# Designing a Nanobody Against ParE

The target is the plasmid stabilization protein ParE from Alphaproteobacteria, a member of a toxin family found in bacterial toxin–antitoxin systems.

Target sequence: MRGKRIVSLAAAAQADLDNIAAWTTDNFGPSQAESYIEAIVDTIDELTAQNSPSRSLARDEVAKGMRTLHMRKRGRRGRHFLLYSETEEEVKIQRVLHDGMELSRHLPREDV

Starting nanobody sequence: EVQLVESGGGLVQAGGSLRLSCVASGITLKGNFLAWYRQPPGNERDWVATILRTLQLYADSVKGRFTVSRDNAKNTLYLQMNSLEPEDTATYYCWDARVDIWGQGTLVTVSS

Computed backbone of the complex, before any changes:
């Protein structure tokens, strides 16, 4: 299929999804967990297009070629983002992280 | 009350094939996040494959050899395993994110 990219998932990203689903189920029940996972899947589906969405951000400070895509946009809520790498033909989801954790990871203790 | 029961394991020669089944009772497996894991003898549980809505996602070690699918009418998750290798020897478990429970597992032994 020209213009579509293959999506793959690192084992760490699978573990992230497991934890998100389990936590949401435990705190809000299975219906809410299903809806939240659907919103994450919708976000992953945006990456199957030939080019990343315009709201995707380059994160070369993390590693060359890394990008993030936050799940929040018009009509969709959520507190997670995808950390991913890409080629012309493939997108690999490396992590699914809470945006509060990203702040902690972006503010290294000793960069003065 | 909620149970996941894996079956279809057995002894198979390298290069062979098996199809595993996971039948759910007490819940409907129409959820958007279903997975297979495996635990090799004496090791930790490893991710194998995931159904995430319409996406079929695989660990690198099984990609191209294993296929995950489901049959909602039979309330069953499947794992088709082809080109089996001795390193695939493990107890295989299915998992549904909504209930965060594990089945008893089904043992697959691949001989050289």
């Amino acid at each position: 299929m020209r213009g579509k990219r293959i999506v793959s998932l690192a084992a760490a990203a699978q573990a992230d999804l497991d934890n998100i689903a389990a936590w949401t189920t435990d705190n809000f029940g299975p219906s809410q967990a299903e809806s939240y996972i659907e919103a994450i899947v919708d976000t992953i589906d945006e990456l199957t297009a030939q080019n990343s969405p315009s709201r995707s951000l380059a994160r070369d400070e993390v590693a060359k070629g890394m990008r993030t895509l936050h799940m929040r946009k018009r009509g969709r809520r959520g507190r997670h983002f995808l950390l991913y790498s890409e080629t012309e033909e493939e997108v690999k989801i490396q992590r699914v992280l809470h945006d509060g954790m990203e702040l902690s990871r972006h503010l290294p203790r000793e960069d003065v | 009350e909620v149970q996941l029961v894996e079956s279809g394991g057995g002894l198979v020669q390298a290069g062979g094939s098996l199809r595993l089944s996971c039948v759910a009772s007490g819940i409907t497996l129409k959820g958007n996040f279903l997975a297979w894991y495996r635990q090799p003898p004496g090791n930790e549980r490893d991710w194998v494959a995931t159904i995430l809505r319409t996406l079929q996602l695989y660990a690198d070690s099984v990609k191209g050899r294993f296929t995950v699918s489901r049959d909602n009418a039979k309330n069953t998750l499947y794992l088709q395993m082809n080109s089996l290798e001795p390193e695939d020897t493990a107890t295989y478990y299915c998992w549904d994110a909504r209930v965060d429970i594990w089945g008893q597992g089904t043992l697959v032994t691949v001989s050289s």

Residues are numbered sequentially along each chain, without an antibody numbering scheme. The site on ParE lies mainly on two helical stretches, Ala11 to Asp26 and Pro30 to Asp45, where nonpolar residues such as Leu17, Ala21, Ile37 and Val41 sit among many acidic side chains. Strand residues, including Val7 to Leu9 and Lys92, complete it.

All structures and binding outcomes here come from computation, and none has been measured. Each trial alters the incumbent, the best design so far, and is compared with it.

## Trial 1. Binder position 58

With arginine in place of Tyr58 in CDR2, predicted binding is much weaker. Both side chains only graze target Leu9, so the local contacts do not explain the loss. Elsewhere, binder Arg53 gives up its salt bridge to target Asp45, which suggests an effect that spreads along the loop. The starting design remains the incumbent.

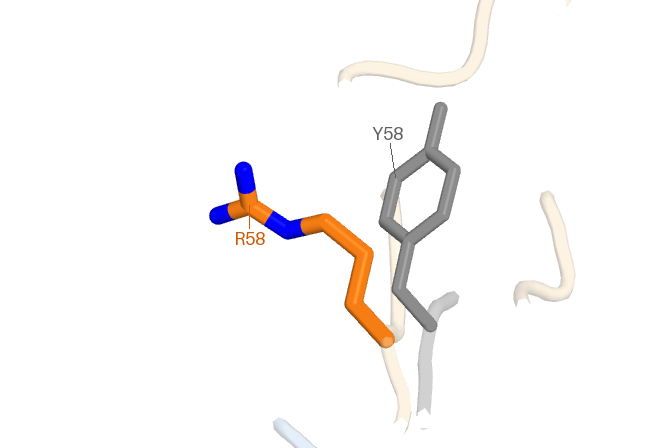
Arginine (new, orange) in place of Tyr58 (old, gray), with no target residue (blue in these close-ups) near enough to be drawn. In every panel, a dashed line is a polar contact in that particular model; a bond that most other predictions lack is treated as absent in the text.

## Trial 2. Binder position 100

Lysine in place of Asp100 in CDR3 leaves predicted binding about the same. The aspartate hardly reaches target Ala22, whereas the longer, positive lysine lies against Ala22 and Asp26 and forms a salt bridge with the latter. Binder Trp95 also gains a hydrogen bond to target Asp18, and binder Arg98 a salt bridge to target Glu34.

These additions bring no clear benefit, perhaps because exposed charges are already well satisfied by water. The substitution is not kept.

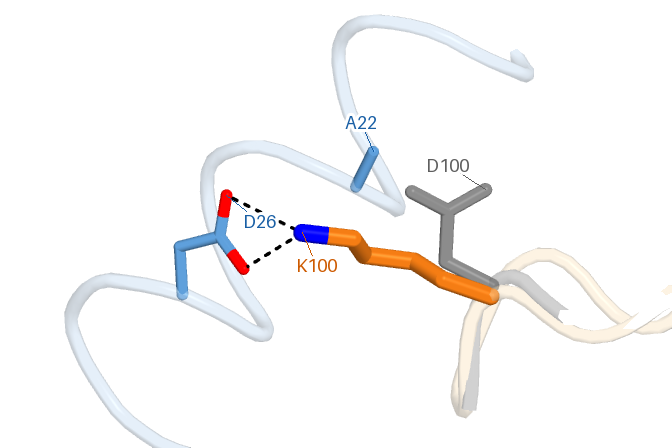
Lysine in place of Asp100, with target Ala22 and Asp26.

## Trial 3. Binder positions 31 and 98

Aspartate in place of Gly31 in CDR1, together with serine in place of Arg98 in CDR3, gives a large predicted loss. The glycine brushes target Glu34 and the arginine rests on target Pro30. Neither replacement holds a steady contact, and the nanobody adopts a different pose.

Aspartate may be repelled by the acidic helix, and serine may be too short to cover Pro30, but the two effects cannot be separated. Both substitutions are dropped.

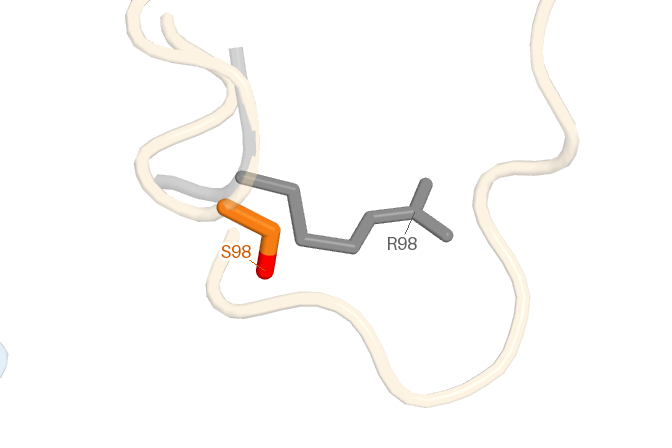
Serine in place of Arg98, with the old binder laid onto the new pose and no target residue near enough to be drawn.

## Trial 4. Binder positions 30 and 32

When tyrosines stand in place of both Lys30 and Asn32 in CDR1, predicted binding falls sharply. In the incumbent, Lys30 skims target Glu34, and Asn32 skims Glu34, Ile37 and Glu38. Tyr30 has no stable partner, and Tyr32 only brushes target Pro30. Binder Arg53 also loses target Val41 and Asp45.

The rings may be too bulky for a loop this close to the helix, though neither can be blamed individually. The incumbent stands.

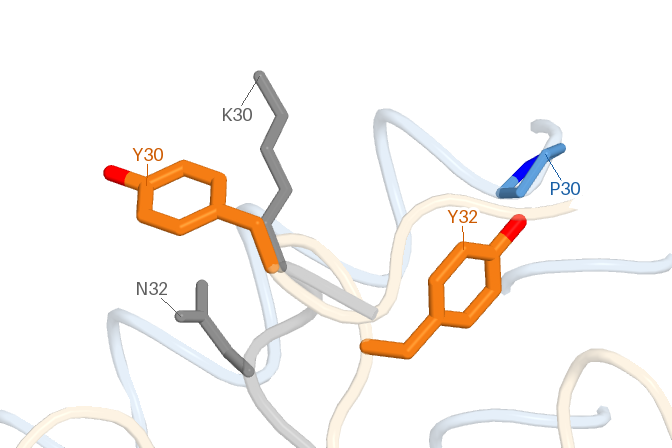
Tyrosines in place of Lys30 and Asn32, with target Pro30 and the old binder laid onto the new pose.

## Trial 5. Binder position 32

Histidine in place of Asn32 makes predicted binding much weaker. The asparagine's light contact with target Glu34, Ile37 and Glu38 has no counterpart to examine, because the variant yields no reliable pose. Alongside trial 4, this hints that an aromatic ring fits poorly here. Asn32 stays.

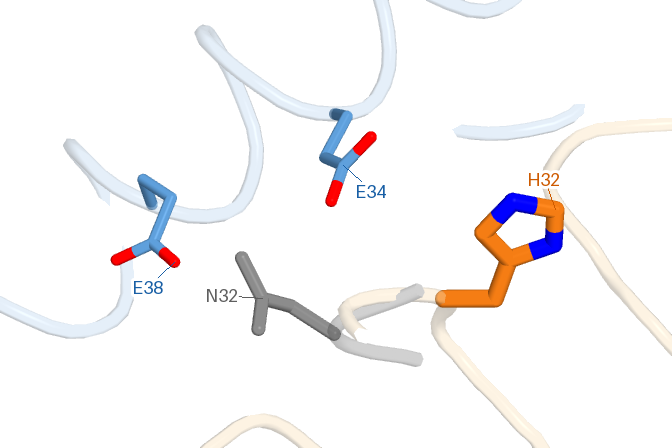
Histidine in place of Asn32, with the variant laid onto the earlier design's pose beside target Glu34 and Glu38.

## Trial 6. Binder position 98

Isoleucine in place of Arg98 in CDR3 produces a predicted gain. Where the arginine rests only on target Pro30, the isoleucine nestles against Pro30, Ala33, Glu34 and Ile37, and a backbone hydrogen bond forms with target Thr25.

Although the target is acidic here, its proline, alanine and isoleucine offer a nonpolar patch. A compact, branched hydrocarbon probably covers that patch better than a long, charged side chain. This variant becomes the incumbent.

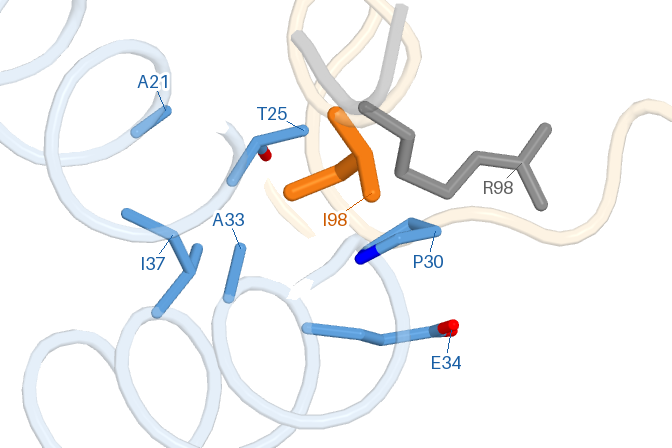
Isoleucine in place of Arg98, among target Ala21, Thr25, Pro30, Ala33, Glu34 and Ile37.

## Trial 7. Binder position 32

With proline in place of Asn32, predicted binding is stronger. In the incumbent, the asparagine now makes a hydrogen bond to target Glu38. Proline trades that bond for close packing against Glu34, Ile37 and Glu38.

Glutamates have nonpolar stems, and these can join Ile37 in forming a surface for a small hydrophobic residue. That fit is a plausible source of the gain, and proline may also stiffen CDR1. Pro32 is carried forward with Ile98.

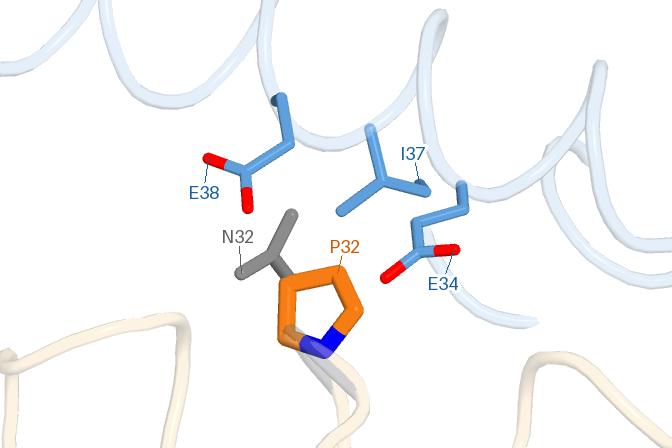
Proline in place of Asn32, beside target Glu34, Ile37 and Glu38.

## Trial 8. Binder position 58

Glutamate in place of Tyr58 makes no appreciable difference to predicted binding. The tyrosine's faint contact with target Leu9 disappears, while binder Leu55 comes to rest on target Ile44.

The ring therefore seems dispensable, and its removal is unlikely to account for trial 1. The position may tolerate negative charge better than positive, although no direct contact shows why. Tyr58 is retained.

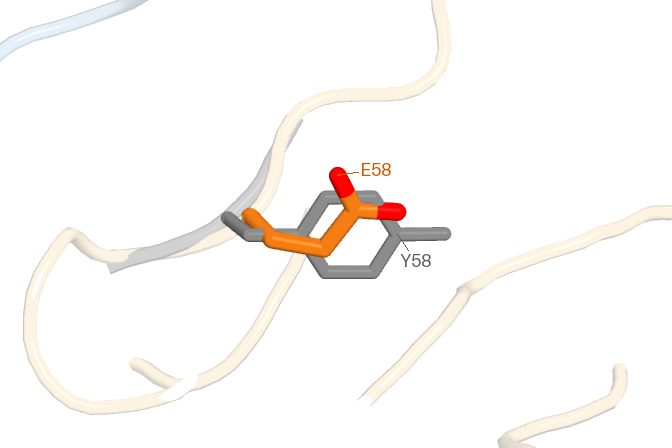
Glutamate in place of Tyr58, with no target residue near enough to be drawn.

## Trial 9. Binder position 33

Asparagine in place of Phe33 in CDR1 brings a large predicted loss. The phenyl ring spans both target helices, touching Gln14, Leu17, Asp18, Ala21 and Ile37, while asparagine keeps no steady contact. Binder Ile98 also loses its backbone hydrogen bond to target Thr25.

Binder Thr50 and Leu52 pick up packing against target Gln14 and Leu17, respectively, but do not compensate. A small polar side chain apparently cannot fill this largely nonpolar hollow, and Phe33 stays.

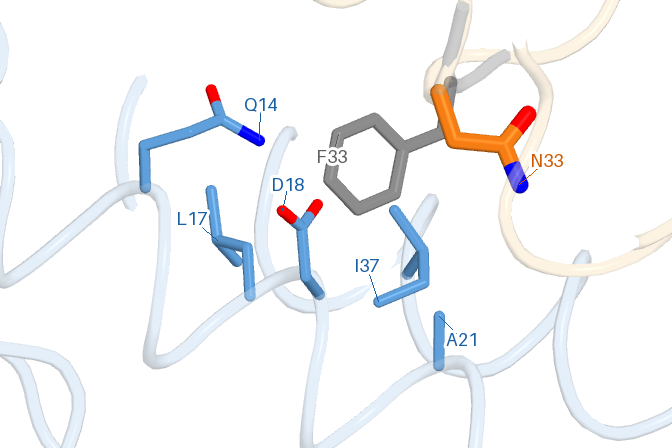
Asparagine in place of Phe33, with target Gln14, Leu17, Asp18, Ala21 and Ile37.

## Trial 10. Binder positions 50 and 58

Isoleucine in place of Thr50 and serine in place of Tyr58, both in CDR2, greatly weaken predicted binding. Threonine's hydrogen bond to target Gln14 is lost, and the isoleucine, which has no hydroxyl, leans on target Leu9 instead. Ser58 makes no lasting contact. Binder Phe33 also parts from Gln14, while binder Leu55 gains target Ile44.

Since trial 8 shows that Tyr58 can be replaced, disruption around Gln14 is a reasonable suspect. Serine is not tested alone, however, so the cause remains uncertain. Neither substitution is kept.

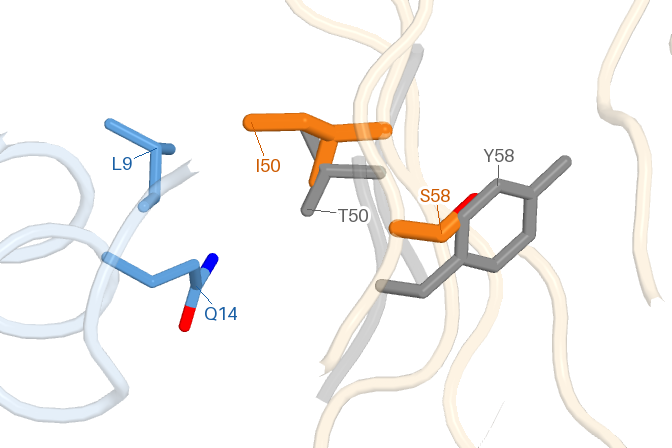
Isoleucine in place of Thr50 and serine in place of Tyr58, with target Leu9 and Gln14.

## Trial 11. Binder positions 99 and 100

Arginine in place of Val99 and lysine in place of Asp100 in CDR3 together strengthen predicted binding. The valine only grazes target Pro30, and the aspartate has no steady partner. Arg99 lies against Pro30 and forms a salt bridge with target Glu34, while Lys100 contacts target Ala22 and pairs with Asp26. Binder Trp95 gains a hydrogen bond to target Asp18.

The more positive loop plausibly complements the acidic surface. Lys100 alone made no clear difference in trial 2, but that design lacked Ile98 and Pro32, so the credit here belongs to the pair. Both enter the incumbent.

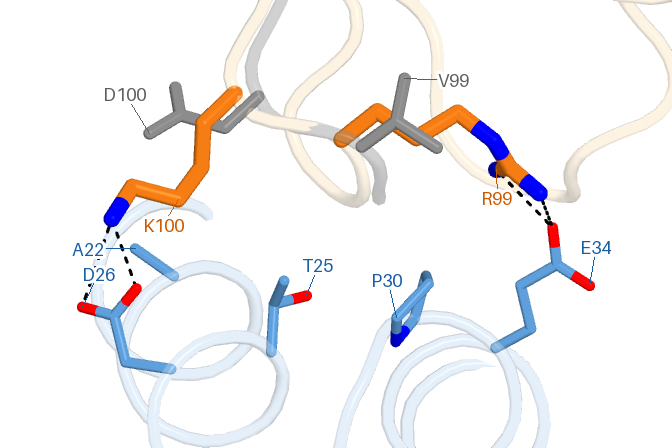
Arginine in place of Val99 and lysine in place of Asp100, with target Ala22, Thr25, Asp26, Pro30 and Glu34.

## Trial 12. Binder positions 52 and 98

A large predicted loss follows from tyrosine in place of Leu52 in CDR2 combined with leucine in place of Ile98. Tyr52 still touches target Val41, as the leucine does. Leu98 keeps the backbone bond to target Thr25 and the contacts with Ala33 and Glu34, but exchanges Pro30 and Ile37 for Ala21. Binder Pro32 loses target Glu38, and binder Arg53 loses target Val41 and Asp45.

The larger ring may crowd its neighbors, or leucine's different branching may spoil the fit at position 98. Both substitutions are discarded.

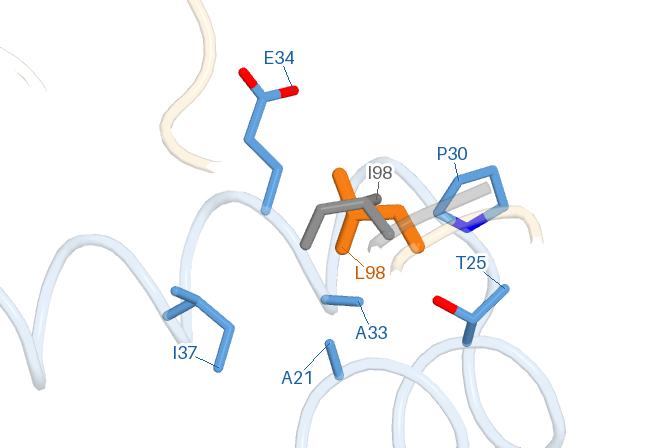
Leucine in place of Ile98, among target Ala21, Thr25, Pro30, Ala33, Glu34 and Ile37.

## Trial 13. Binder position 57

Predicted binding is essentially unchanged with phenylalanine in place of Leu57 in CDR2. Both residues lie along target Val7, Ser8 and Leu9, so this strand appears to accept either hydrophobic shape. Binder Leu55 gains target Ile44, while binder Lys100 packs less closely on target Asp26.

Binder Arg53 also loses its salt bridge to target Asp45, so that break alone is unlikely to explain the large losses it accompanies in other trials. Leu57 stays.

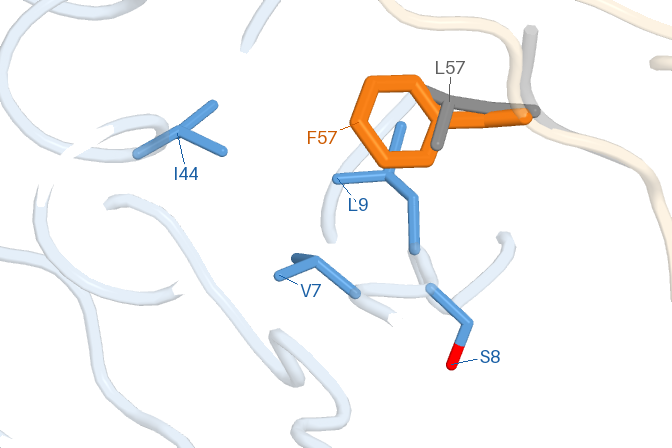
Phenylalanine in place of Leu57, with target Val7, Ser8, Leu9 and Ile44.

## Trial 14. Binder position 99

Asparagine in place of Arg99 has little effect on predicted binding. The short, neutral side chain gives up the salt bridge to target Glu34 and only brushes Pro30. That salt bridge thus seems unnecessary, which cautions against treating it as the source of the gain in trial 11. The incumbent keeps Arg99.

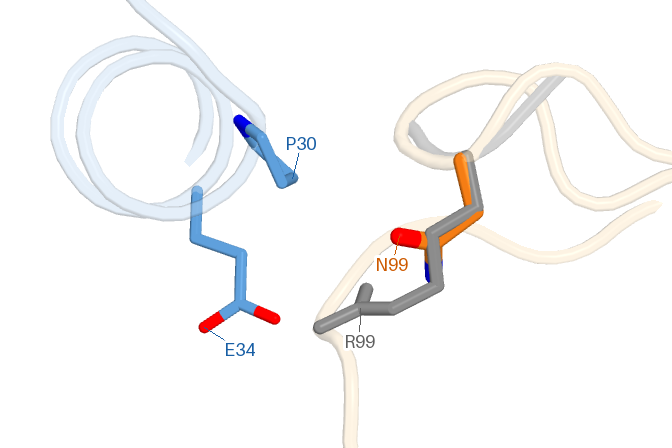
Asparagine in place of Arg99, with target Pro30 and Glu34.

## Trial 15. Binder position 32

With isoleucine in place of Pro32, predicted binding holds level. Isoleucine covers the same target residues, Glu34, Ile37 and Glu38. Binder Arg53 adds packing against target Glu38, and binder Arg99 eases away from target Pro30.

Because isoleucine lacks proline's ring, aliphatic packing now looks a likelier reason for the gain in trial 7 than that ring's rigidity. Pro32 is retained.

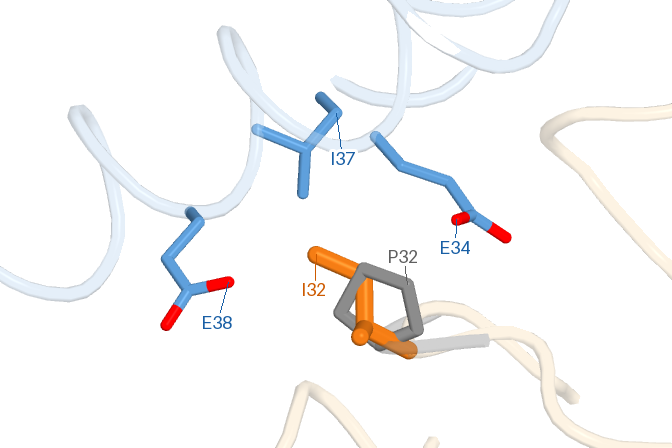
Isoleucine in place of Pro32, beside target Glu34, Ile37 and Glu38.

## Trial 16. Binder position 95

Histidine in place of Trp95 in CDR3 gives neither a clear predicted gain nor a loss. Tryptophan donates a hydrogen bond to target Asp18, which the smaller histidine scarcely reaches. Binder Arg99 also loosens its contact with target Pro30.

The tryptophan's bond appears expendable, possibly because binder Tyr37 also bonds to Asp18. The incumbent is unchanged.

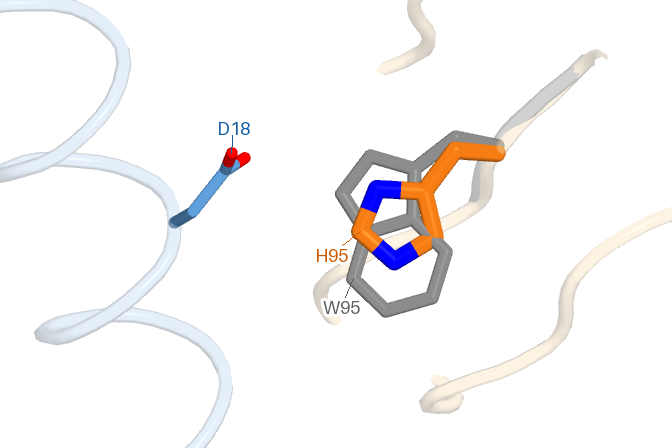
Histidine in place of Trp95, with target Asp18.

## Trial 17. Binder positions 57 and 97

Threonine in place of Leu57 in CDR2, with glutamine in place of Ala97 in CDR3, leaves predicted binding far weaker. Thr57 keeps target Ser8 and Leu9 and adds a hydrogen bond to the Leu9 backbone, but loses Val7. Ala97 lightly touches target Asp18, Ala21 and Ala22, whereas Gln97 bonds to Asp18 and presses on Ala21.

Meanwhile, binder Phe33 loses target Gln14 and Asp18, and binder Pro32 shifts from target Glu34 toward Val41. Glutamine may intrude on the space Phe33 needs, though reduced strand coverage could also matter. The new hydrogen bonds do not make up the difference, and neither substitution is kept.

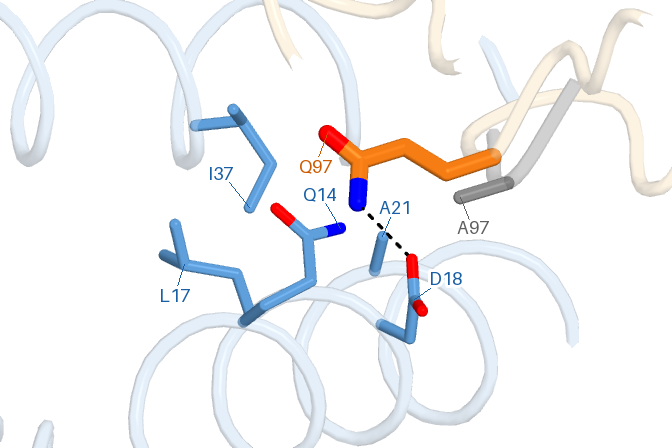
Glutamine in place of Ala97, with target Gln14, Leu17, Asp18, Ala21 and Ile37.

## The final design

The best design is the incumbent from trial 11, which differs from the start by Pro32, Ile98, Arg99 and Lys100. Its predicted binding is much stronger than that of the starting nanobody, and its interface is modelled with confidence.

Final nanobody sequence: EVQLVESGGGLVQAGGSLRLSCVASGITLKGPFLAWYRQPPGNERDWVATILRTLQLYADSVKGRFTVSRDNAKNTLYLQMNSLEPEDTATYYCWDAIRKIWGQGTLVTVSS

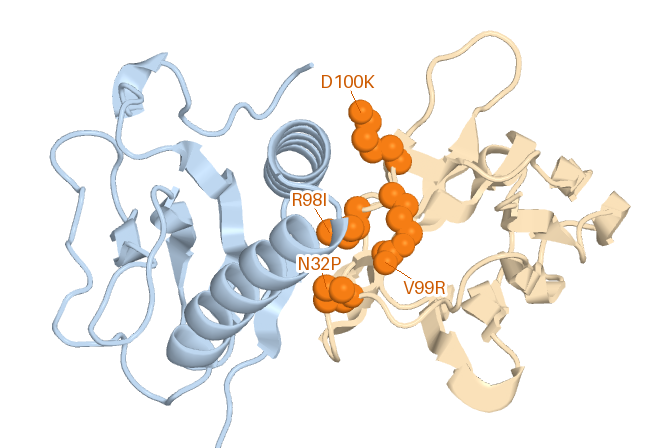
The whole final complex, with ParE in pale blue, the nanobody in pale orange and the side chains that differ from the start as orange spheres.

## What ParE wants from a binder

The predictions favor well-fitted nonpolar packing, centered on target Ile37. Binder Phe33 fills the hollow between the helices, isoleucine at position 98 covers the patch from target Pro30 to Ile37, and proline or isoleucine at position 32 lies against target Glu34, Ile37 and Glu38. Beyond this core, binder Leu52 meets target Val41, and leucine or phenylalanine at position 57 covers the strand from target Val7 to Leu9.

Polar contacts complete the modelled interface. Binder Thr50 and framework Trp47 bond to target Gln14, and framework Tyr37 to target Asp18. Binder Arg53 pairs with target Glu38, Asp42 and Asp45, and framework Asp60 with target Lys92, though none of these binder residues is varied alone. Arginine and lysine at binder positions 99 and 100 are favored as a pair, yet positions 99 and 95 can each give up their polar contact at little predicted cost.

The predictions disfavor a small polar residue at binder position 33, histidine and possibly other aromatic rings at 32, and arginine at 58. Larger side chains at 52 and 97, and loss of the hydroxyl at 50, call for caution, although each is tested only alongside another substitution. On this target, an added salt bridge or hydrogen bond is a poor guide to predicted binding, especially when it comes at the expense of the packed core.